Researcher: A phenylalanine on one helix of the target, Actin-related protein 2/3 complex subunit 3, sits ringed by hydrophobic side chains from our minibinder.

The target sequence is: MPAYHSSLMDPDTKLIGNMALLPIRSQFKGPAPRETKDTDIVDEAIYYFKANVFFKNYEIKNEADRTLIYITLYISECLKKLQKCNSKSQGEKEMYTLGITNFPIPGEPGFPLNAIYAKPANKQEDEVMRAYLQQLRQETGLRLCEKVFDPQNDKPSKWWTCFVKRQFMNKSLSGPGQ

The starting binder is: MSIDDVFFDEKELKNFFDNASKESLKLFKEYLKESYKENKEVFEEFFKELKAAFGGTYKTIIKEIENVLGL

Structure prediction before any mutation:
């Protein structure tokens, strides 16, 4: 049994490239349909992150898994920034900036999984894909701050930052508070 | 974004089990215990996959993890 897969694909799910254009609960403008349920693809990605990082040979089951994997890759970028933050407020500011950073999309140089993600078919699809992926990033960064920062000390939890630079493998977690 | 910054493969985990200090293994076990508390169903399945992949070669480490999780 490989990694943990999305349960959010259904026959009515629209696609952008070969990614599922899944609904999200979001305050950010973008092309995502509005999710009325309690759980969306961003929640799923955050929920599975700590297990899924152990499965580099992740087998994609459907288009929702491609969306899940994209968010999983982005969570790592968030954690690189958040580990350096001294407060949740600082983390939220950093996540706003990171969310609007112009990351490569499928088909562009620097996108890490071009072999298994389809490029946009045309300019309109390109624009929708960029906007959707930005909306996902903005929502992910916002929600991740709620999970990562310990409410008792307002610092990033080691149980999230341990995934920056594979700290278990490099013995970077030498003890609490340092 | 980089796959290698995010995902571990089986070779990397095997190298970790072969070479990790007592401190690193303790932290890994503590991480699994905390993750299991947060997400029992996901980490029960995770442990099944870990045991299937490593239980033959790394019996002692896998048994220690099993004990920490209470499985």
């Amino acid at each position: 049994m490989p990694a943990y897969h999305s349960s959010l694909m259904d026959p009515d799910t629209k696609l952008i490239g070969n990614m599922a254009l899944l609904p999200i609960r979001s305050q950010f403008k973008g092309p995502a349909p509005r999710e009325t349920k309690d759980t969306d693809i961003v929640d799923e990605a955050i929920y599975y992150f700590k297990a899924n990082v152990f499965f580099k040979n992740y087998e994609i089951k459907n288009e929702a898994d491609r969306t899940l994997i994209y968010i999983t890759l982005y969570i790592s970028e968030c954690l690189k920034k958040l580990q350096k933050c001294n407060s949740k407020s600082q983390g939220e500011k950093e996540m706003y900036t990171l969310g609007i950073t112009n990351f490569p999309i499928p088909g562009e140089p620097g996108f890490p999984l071009n072999a298994i993600y389809a490029k946009p078919a045309n300019k309109q699809e390109d624009e929708v894909m960029r906007a959707y992926l930005q909306q996902l990033r903005q929502e992910t960064g916002l929600r991740l701050c709620e999970k990562v920062f310990d409410p008792q000390n307002d610092k990033p939890s080691k149980w999230w930052t341990c995934f920056v630079k594979r700290q278990f493998m490099n013995k970077s977690l030498s003890g609490p508070g340092q | 974004m980089s796959i290698d910054d995010v995902f571990f493969d089986e070779k990397e985990l095997k190298n970790f089990f072969d070479n990790a200090s007592k401190e690193s293994l303790k932290l890994f076990k503590e991480y699994l215990k905390e993750s299991y508390k947060e997400n029992k169903e996901v980490f029960e399945e995770f442990f099944k996959e870990l045991k299937a992949a490593f239980g033959g070669t790394y019996k002692t480490i896998i048994k220690e993890i099993e004990n920490v999780l209470g499985l």

Modeller: That is the target's F54. Every structure and outcome we discuss is computed, with no experimental check behind it.

Researcher: The first trial is D4Y/F43V. In the binder's opening loop, D4 forms a salt bridge with target K56 and a backbone hydrogen bond to R166. F43, in helix 3, rests against target K50 and A51. What happens?

Modeller: Predicted affinity falls steeply, and no reliable pose emerges. Tyrosine cannot supply the charge pair and valine has less reach than phenylalanine, so either could be responsible.

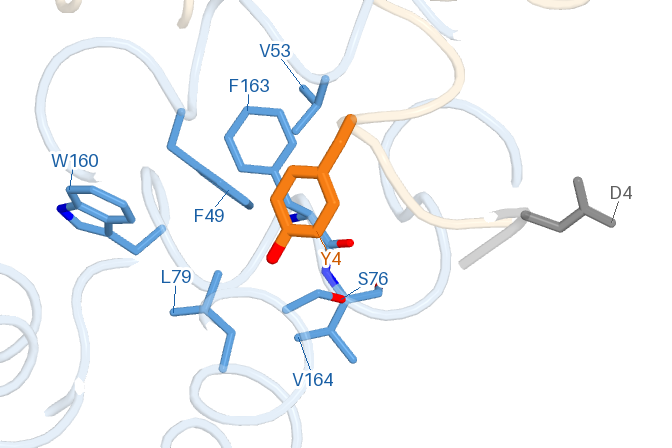
D4Y overlaid on the earlier pose near target V53, S76 and F163, with the old side chain gray, the new one orange and target residues blue. Here and below, any dashes link polar atoms that lie close in one sampled model; the text counts only contacts that most of the models share.

Researcher: What about F8Y/F43E? Loop residue F8 pairs its backbone with target V53 and K56, and packs against V53, F54, R166 and M169. F43 again starts against K50 and A51.

Modeller: This is expected to hurt badly. The binder's placement is uncertain, but both mutations bring polar groups to what look like nonpolar contacts.

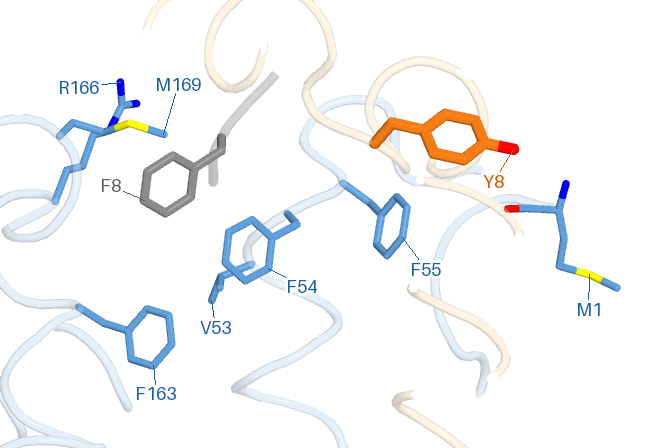
F8Y overlaid on the earlier pose, with target V53, F54, R166 and M169.

Researcher: And I3E/F8E? That changes the same F8, plus I3, which lies on target K56, L73 and L113.

Modeller: There is a large fall in predicted affinity, with no dependable pose. Carboxylates probably pay heavily for shedding water beside leucines and phenylalanines, even with positive residues nearby.

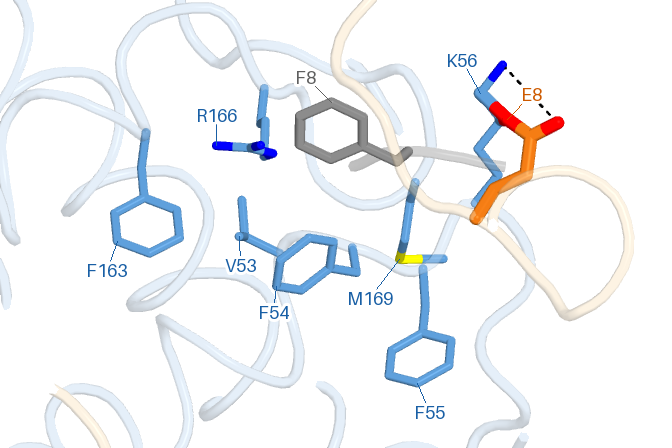
F8E with target V53, F54, K56 and R166.

Researcher: How does I3L/F8R do at those two positions?

Modeller: Predicted affinity again falls sharply, and the pose is unresolved. Leucine is a mild substitution, so I suspect the arginine, whose charge could clash with target R166. The pairing leaves that unproven.

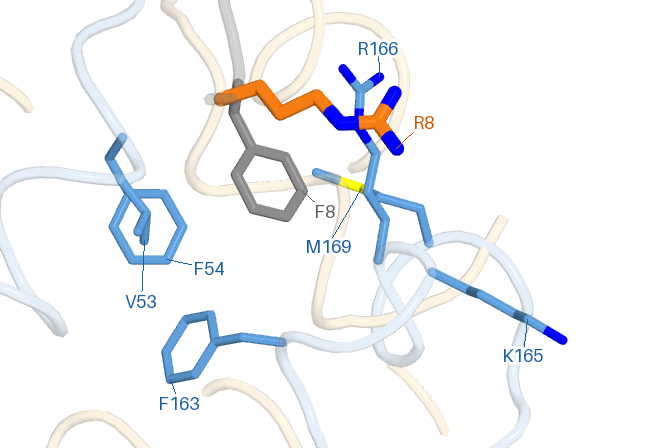
F8R overlaid on the earlier pose, with target F54, K165, R166 and M169.

Researcher: Next is F16I/F43Y. F16, in helix 1, touches target M169, and F43 has its contacts with K50 and A51.

Modeller: The pair is expected to hurt. I16 still touches M169, while Y43 keeps both partners and adds a hydrogen bond to the A51 backbone. Elsewhere, binder F8 loses target M169 and binder Y31 loses target C162. That looser packing may outweigh the new bond.

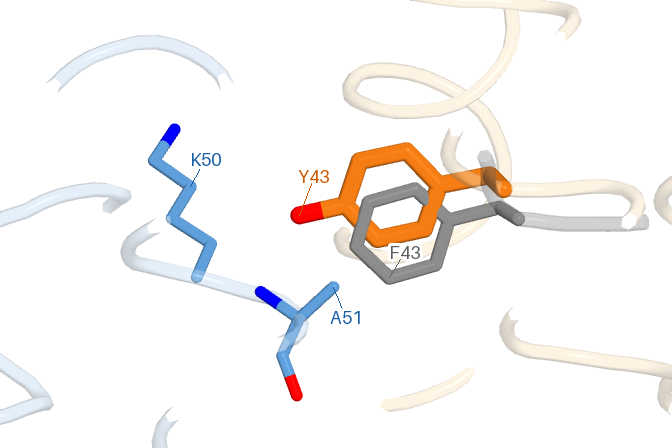
F43Y with target K50 and A51.

Researcher: What of E30H/V42I? E30, in helix 2, leans on target W159. V42, in helix 3, packs against target Y4, Y47 and Y48, with a backbone hydrogen bond to Y4.

Modeller: Predicted affinity falls. Both new residues keep the old partners, and binder F8 even gains target F163, so the contacts offer no explanation.

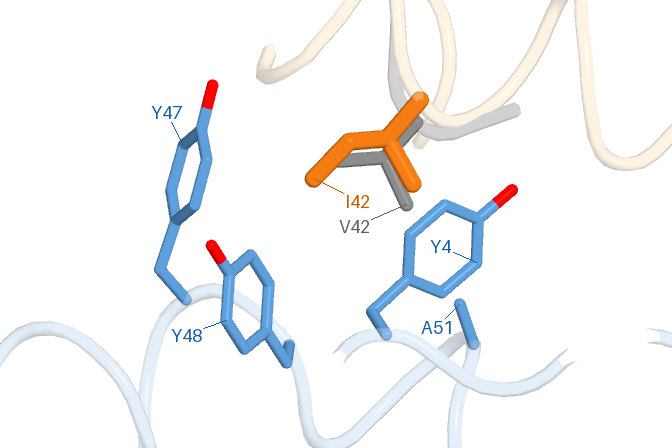
V42I with target Y4, Y47, Y48 and A51.

Researcher: Then V6T/E41D. Loop residue V6 sits on target L73 and S76, while E41, in helix 3, has no lasting contact.

Modeller: Predicted affinity rises, and this becomes the baseline. T6 keeps both partners, adds target T72 and hydrogen-bonds to S76. Threonine preserves valine's branched shape while offering a hydroxyl, which seems to suit this partly polar spot. D41 also hydrogen-bonds to target Y47, so either mutation may contribute.

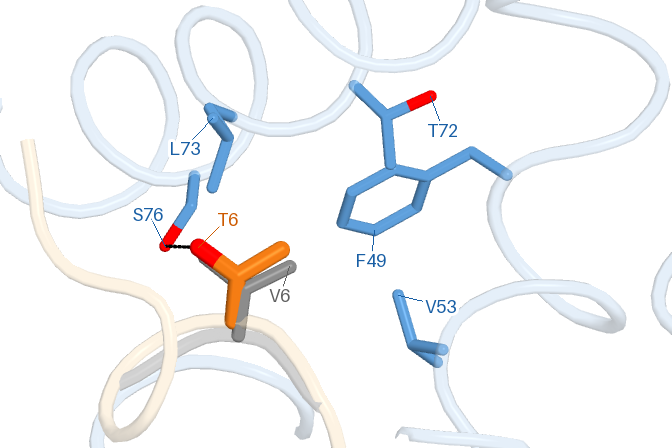
V6T with target T72, L73 and S76.

Researcher: On that baseline, what does D4P/F28R do? D4 bonds with target K56 and R166, and F28, in helix 2, packs against target F54 and F168.

Modeller: It is expected to hurt severely, leaving no trustworthy pose. Proline removes the charge and constrains the loop, while arginine puts a charge beside aromatic rings. Either might disrupt the interface.

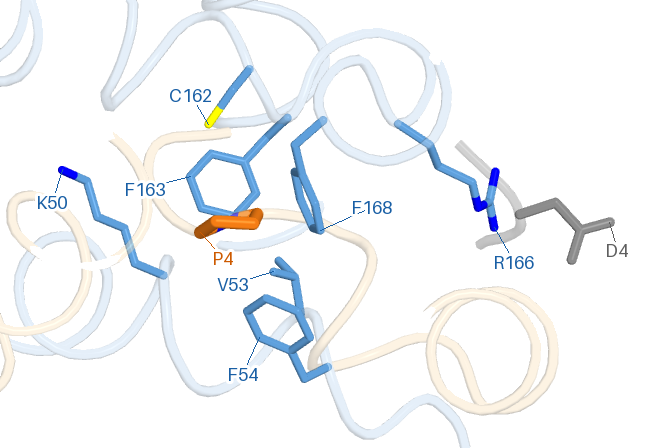
D4P overlaid on the earlier pose, with target V53, F54, F163 and R166.

Researcher: Consider Y31F/E49Q. Y31, in helix 2, hydrogen-bonds to the backbone of target K50 and packs against K50, F54, W159, C162 and F163. E49, in helix 3, touches target P2.

Modeller: Up goes predicted affinity, and both mutations join the baseline. F31 gives up the hydrogen bond and C162, but keeps the rest and gains target F168. Q49 keeps P2 and adds target F55. Removing a hydroxyl and a charge may suit these aromatic surroundings, though I cannot divide the credit.

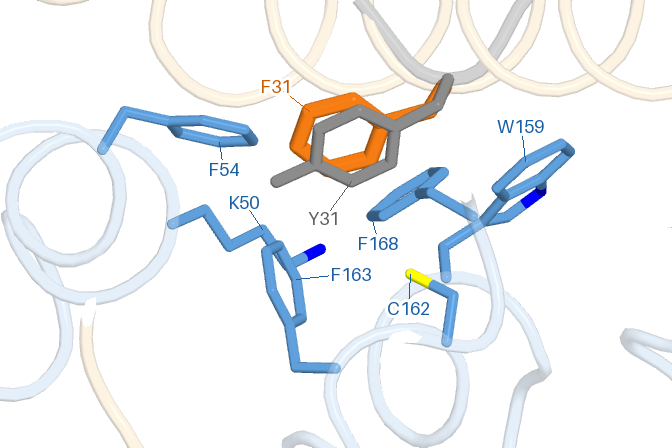
Y31F with target K50, F54, W159, F163 and F168.

Researcher: How about E30W/L50K? E30 touches target W159, and L50, in helix 3, has no regular partner on the target.

Modeller: Predicted affinity falls a long way, and the binder finds no convincing position. Tryptophan may be too bulky, or lysine may disturb the binder's own packing.

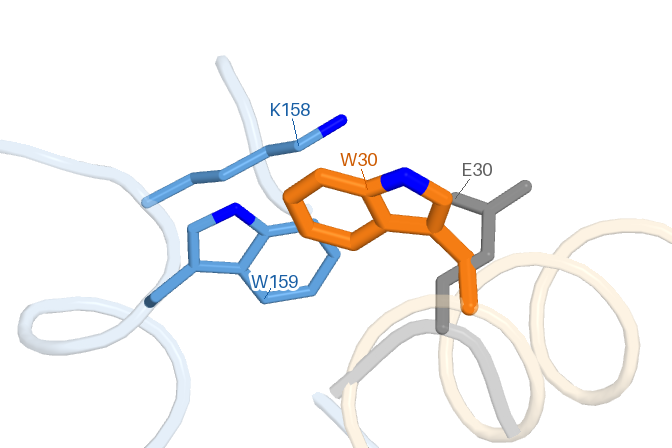
E30W overlaid on the earlier pose, with target K158 and W159.

Researcher: And E34P/F43R? E34, in helix 2, also touches target W159, while F43 covers target K50 and A51.

Modeller: Expect this to hurt greatly. The pose shifts and neither new residue holds a contact. Binder F31 loses target F54, and binder E38 loses its salt bridge to K50. Proline could distort the helix, and arginine could be repelled by K50.

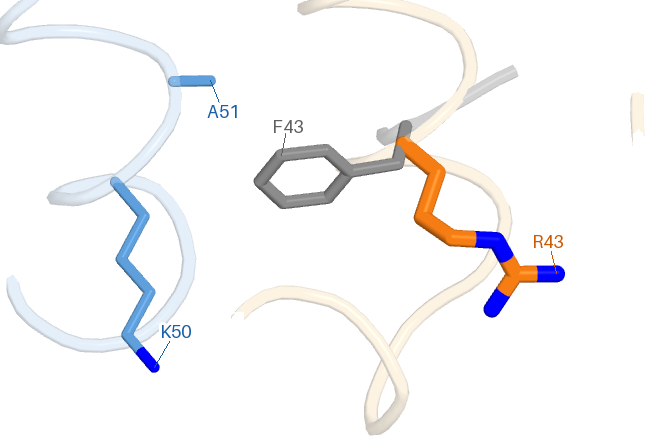
F43R with target K50 and A51.

Researcher: What comes of I3M/L27I? I3 lies on target K56, L73 and L113, and L27, in helix 2, now touches target L173.

Modeller: Predicted affinity is essentially unchanged, so the baseline stays. M3 keeps both leucines but loses K56, and I27 trades L173 for target F168. These positions may tolerate hydrophobic swaps, unless opposing effects cancel.

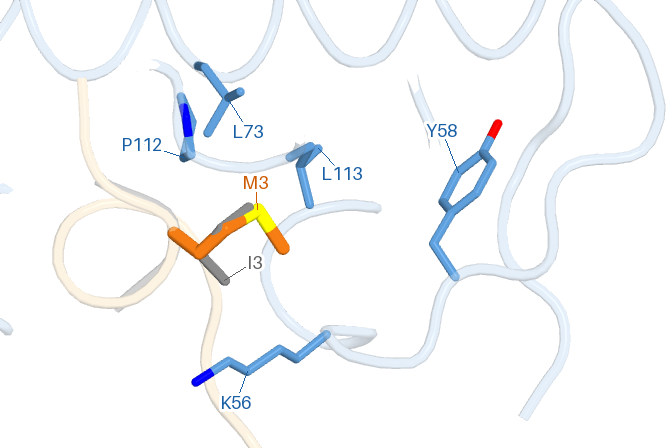
I3M with target K56, L73 and L113.

Researcher: Take F16L/F43L, which replaces the rings touching target M169 and target K50 and A51, respectively.

Modeller: The fall in predicted affinity is large. L16 still reaches M169, but L43 has no stable contact. That suggests hydrophobicity alone is insufficient at 43, although the mutation at 16 may also cost something.

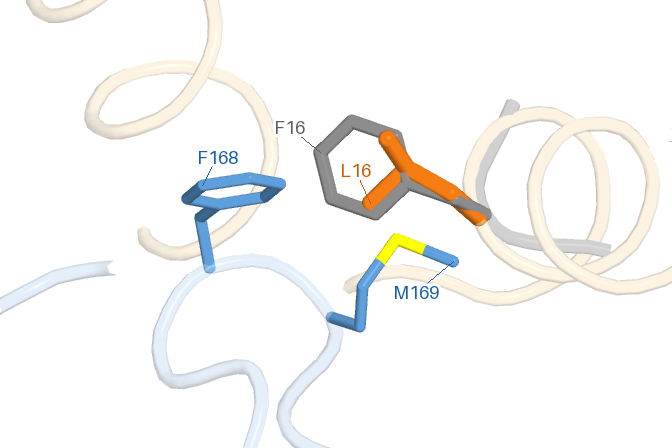
F16L with target F168 and M169.

Researcher: What about T6S/S24Y? T6 packs against target T72, L73 and S76 and hydrogen-bonds to S76. S24, in helix 2, only grazes target F168, M169 and N170.

Modeller: These are expected to hurt considerably, and no clear pose survives. Serine keeps the hydroxyl but lacks threonine's methyl for packing, and tyrosine may not fit where a small residue sat.

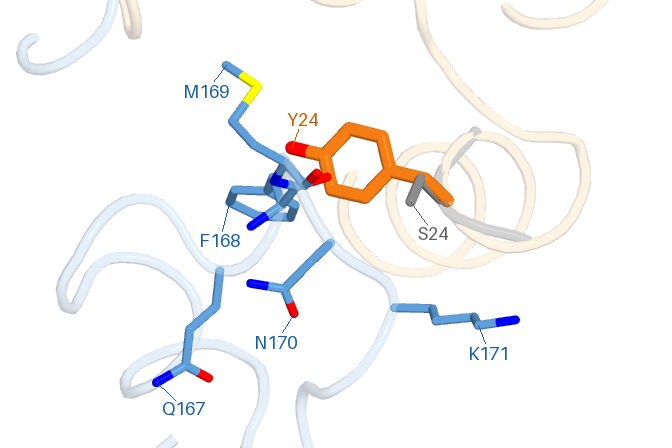
S24Y overlaid on the earlier pose, with target F168, M169 and N170.

Researcher: And E45Q/F46A, in helix 3? E45 touches target Y4. F46 packs against target A51, F54 and F55, with a backbone hydrogen bond to Y4.

Modeller: Predicted affinity falls. Q45 still touches Y4, but A46 keeps only the backbone bond. Binder F8 gains target F168 and binder N39 gains a hydrogen bond to target Y47, yet these apparently cannot replace the ring's packing.

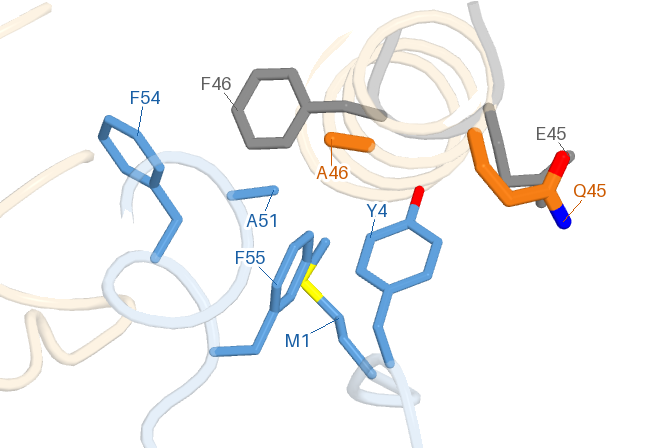
F46A and E45Q with target Y4, A51, F54 and F55.

Researcher: Which design comes out best overall?

Modeller: The one carrying V6T/Y31F/E41D/E49Q. Its predicted affinity is far above the start's, and its modelled interface is confident, although the bond from D41 to target Y47 does not persist.

Its sequence is: MSIDDTFFDEKELKNFFDNASKESLKLFKEFLKESYKENKDVFEEFFKQLKAAFGGTYKTIIKEIENVLGL

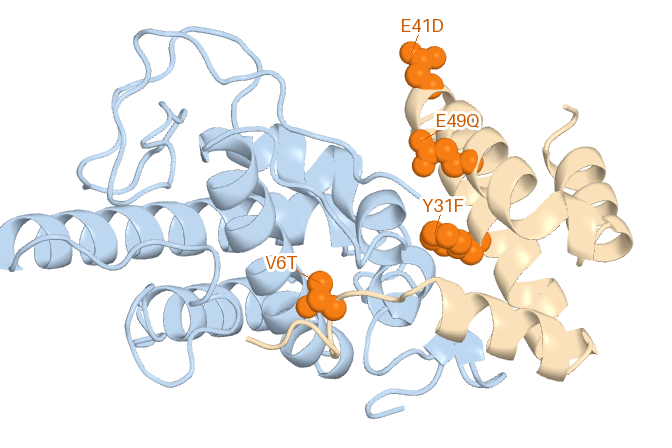
The final complex, with the target pale blue, the binder pale orange and side chains that differ from the start as orange spheres.

Researcher: So what does this target want from a binder?

Modeller: The predictions favor phenylalanines at binder positions 8, 28, 31 and 46, surrounding target F54, and at 43, against target K50 and A51. In the opening loop, they favor hydrophobic M1, I3 and F7 around target L73, with threonine at 6 to pack and hydrogen-bond at target S76. Binder D4, D5, E12 and E38 supply acidic partners for target K56, K80, R166 and K50, respectively, and neutral Q49 fits beside target F55.

The predictions argue against charges at hydrophobic contacts, prolines at 4 or 34, bulky rings at 24 or 30, and smaller side chains at 16, 43 or 46. Since every trial pairs two mutations, each of these preferences remains an inference.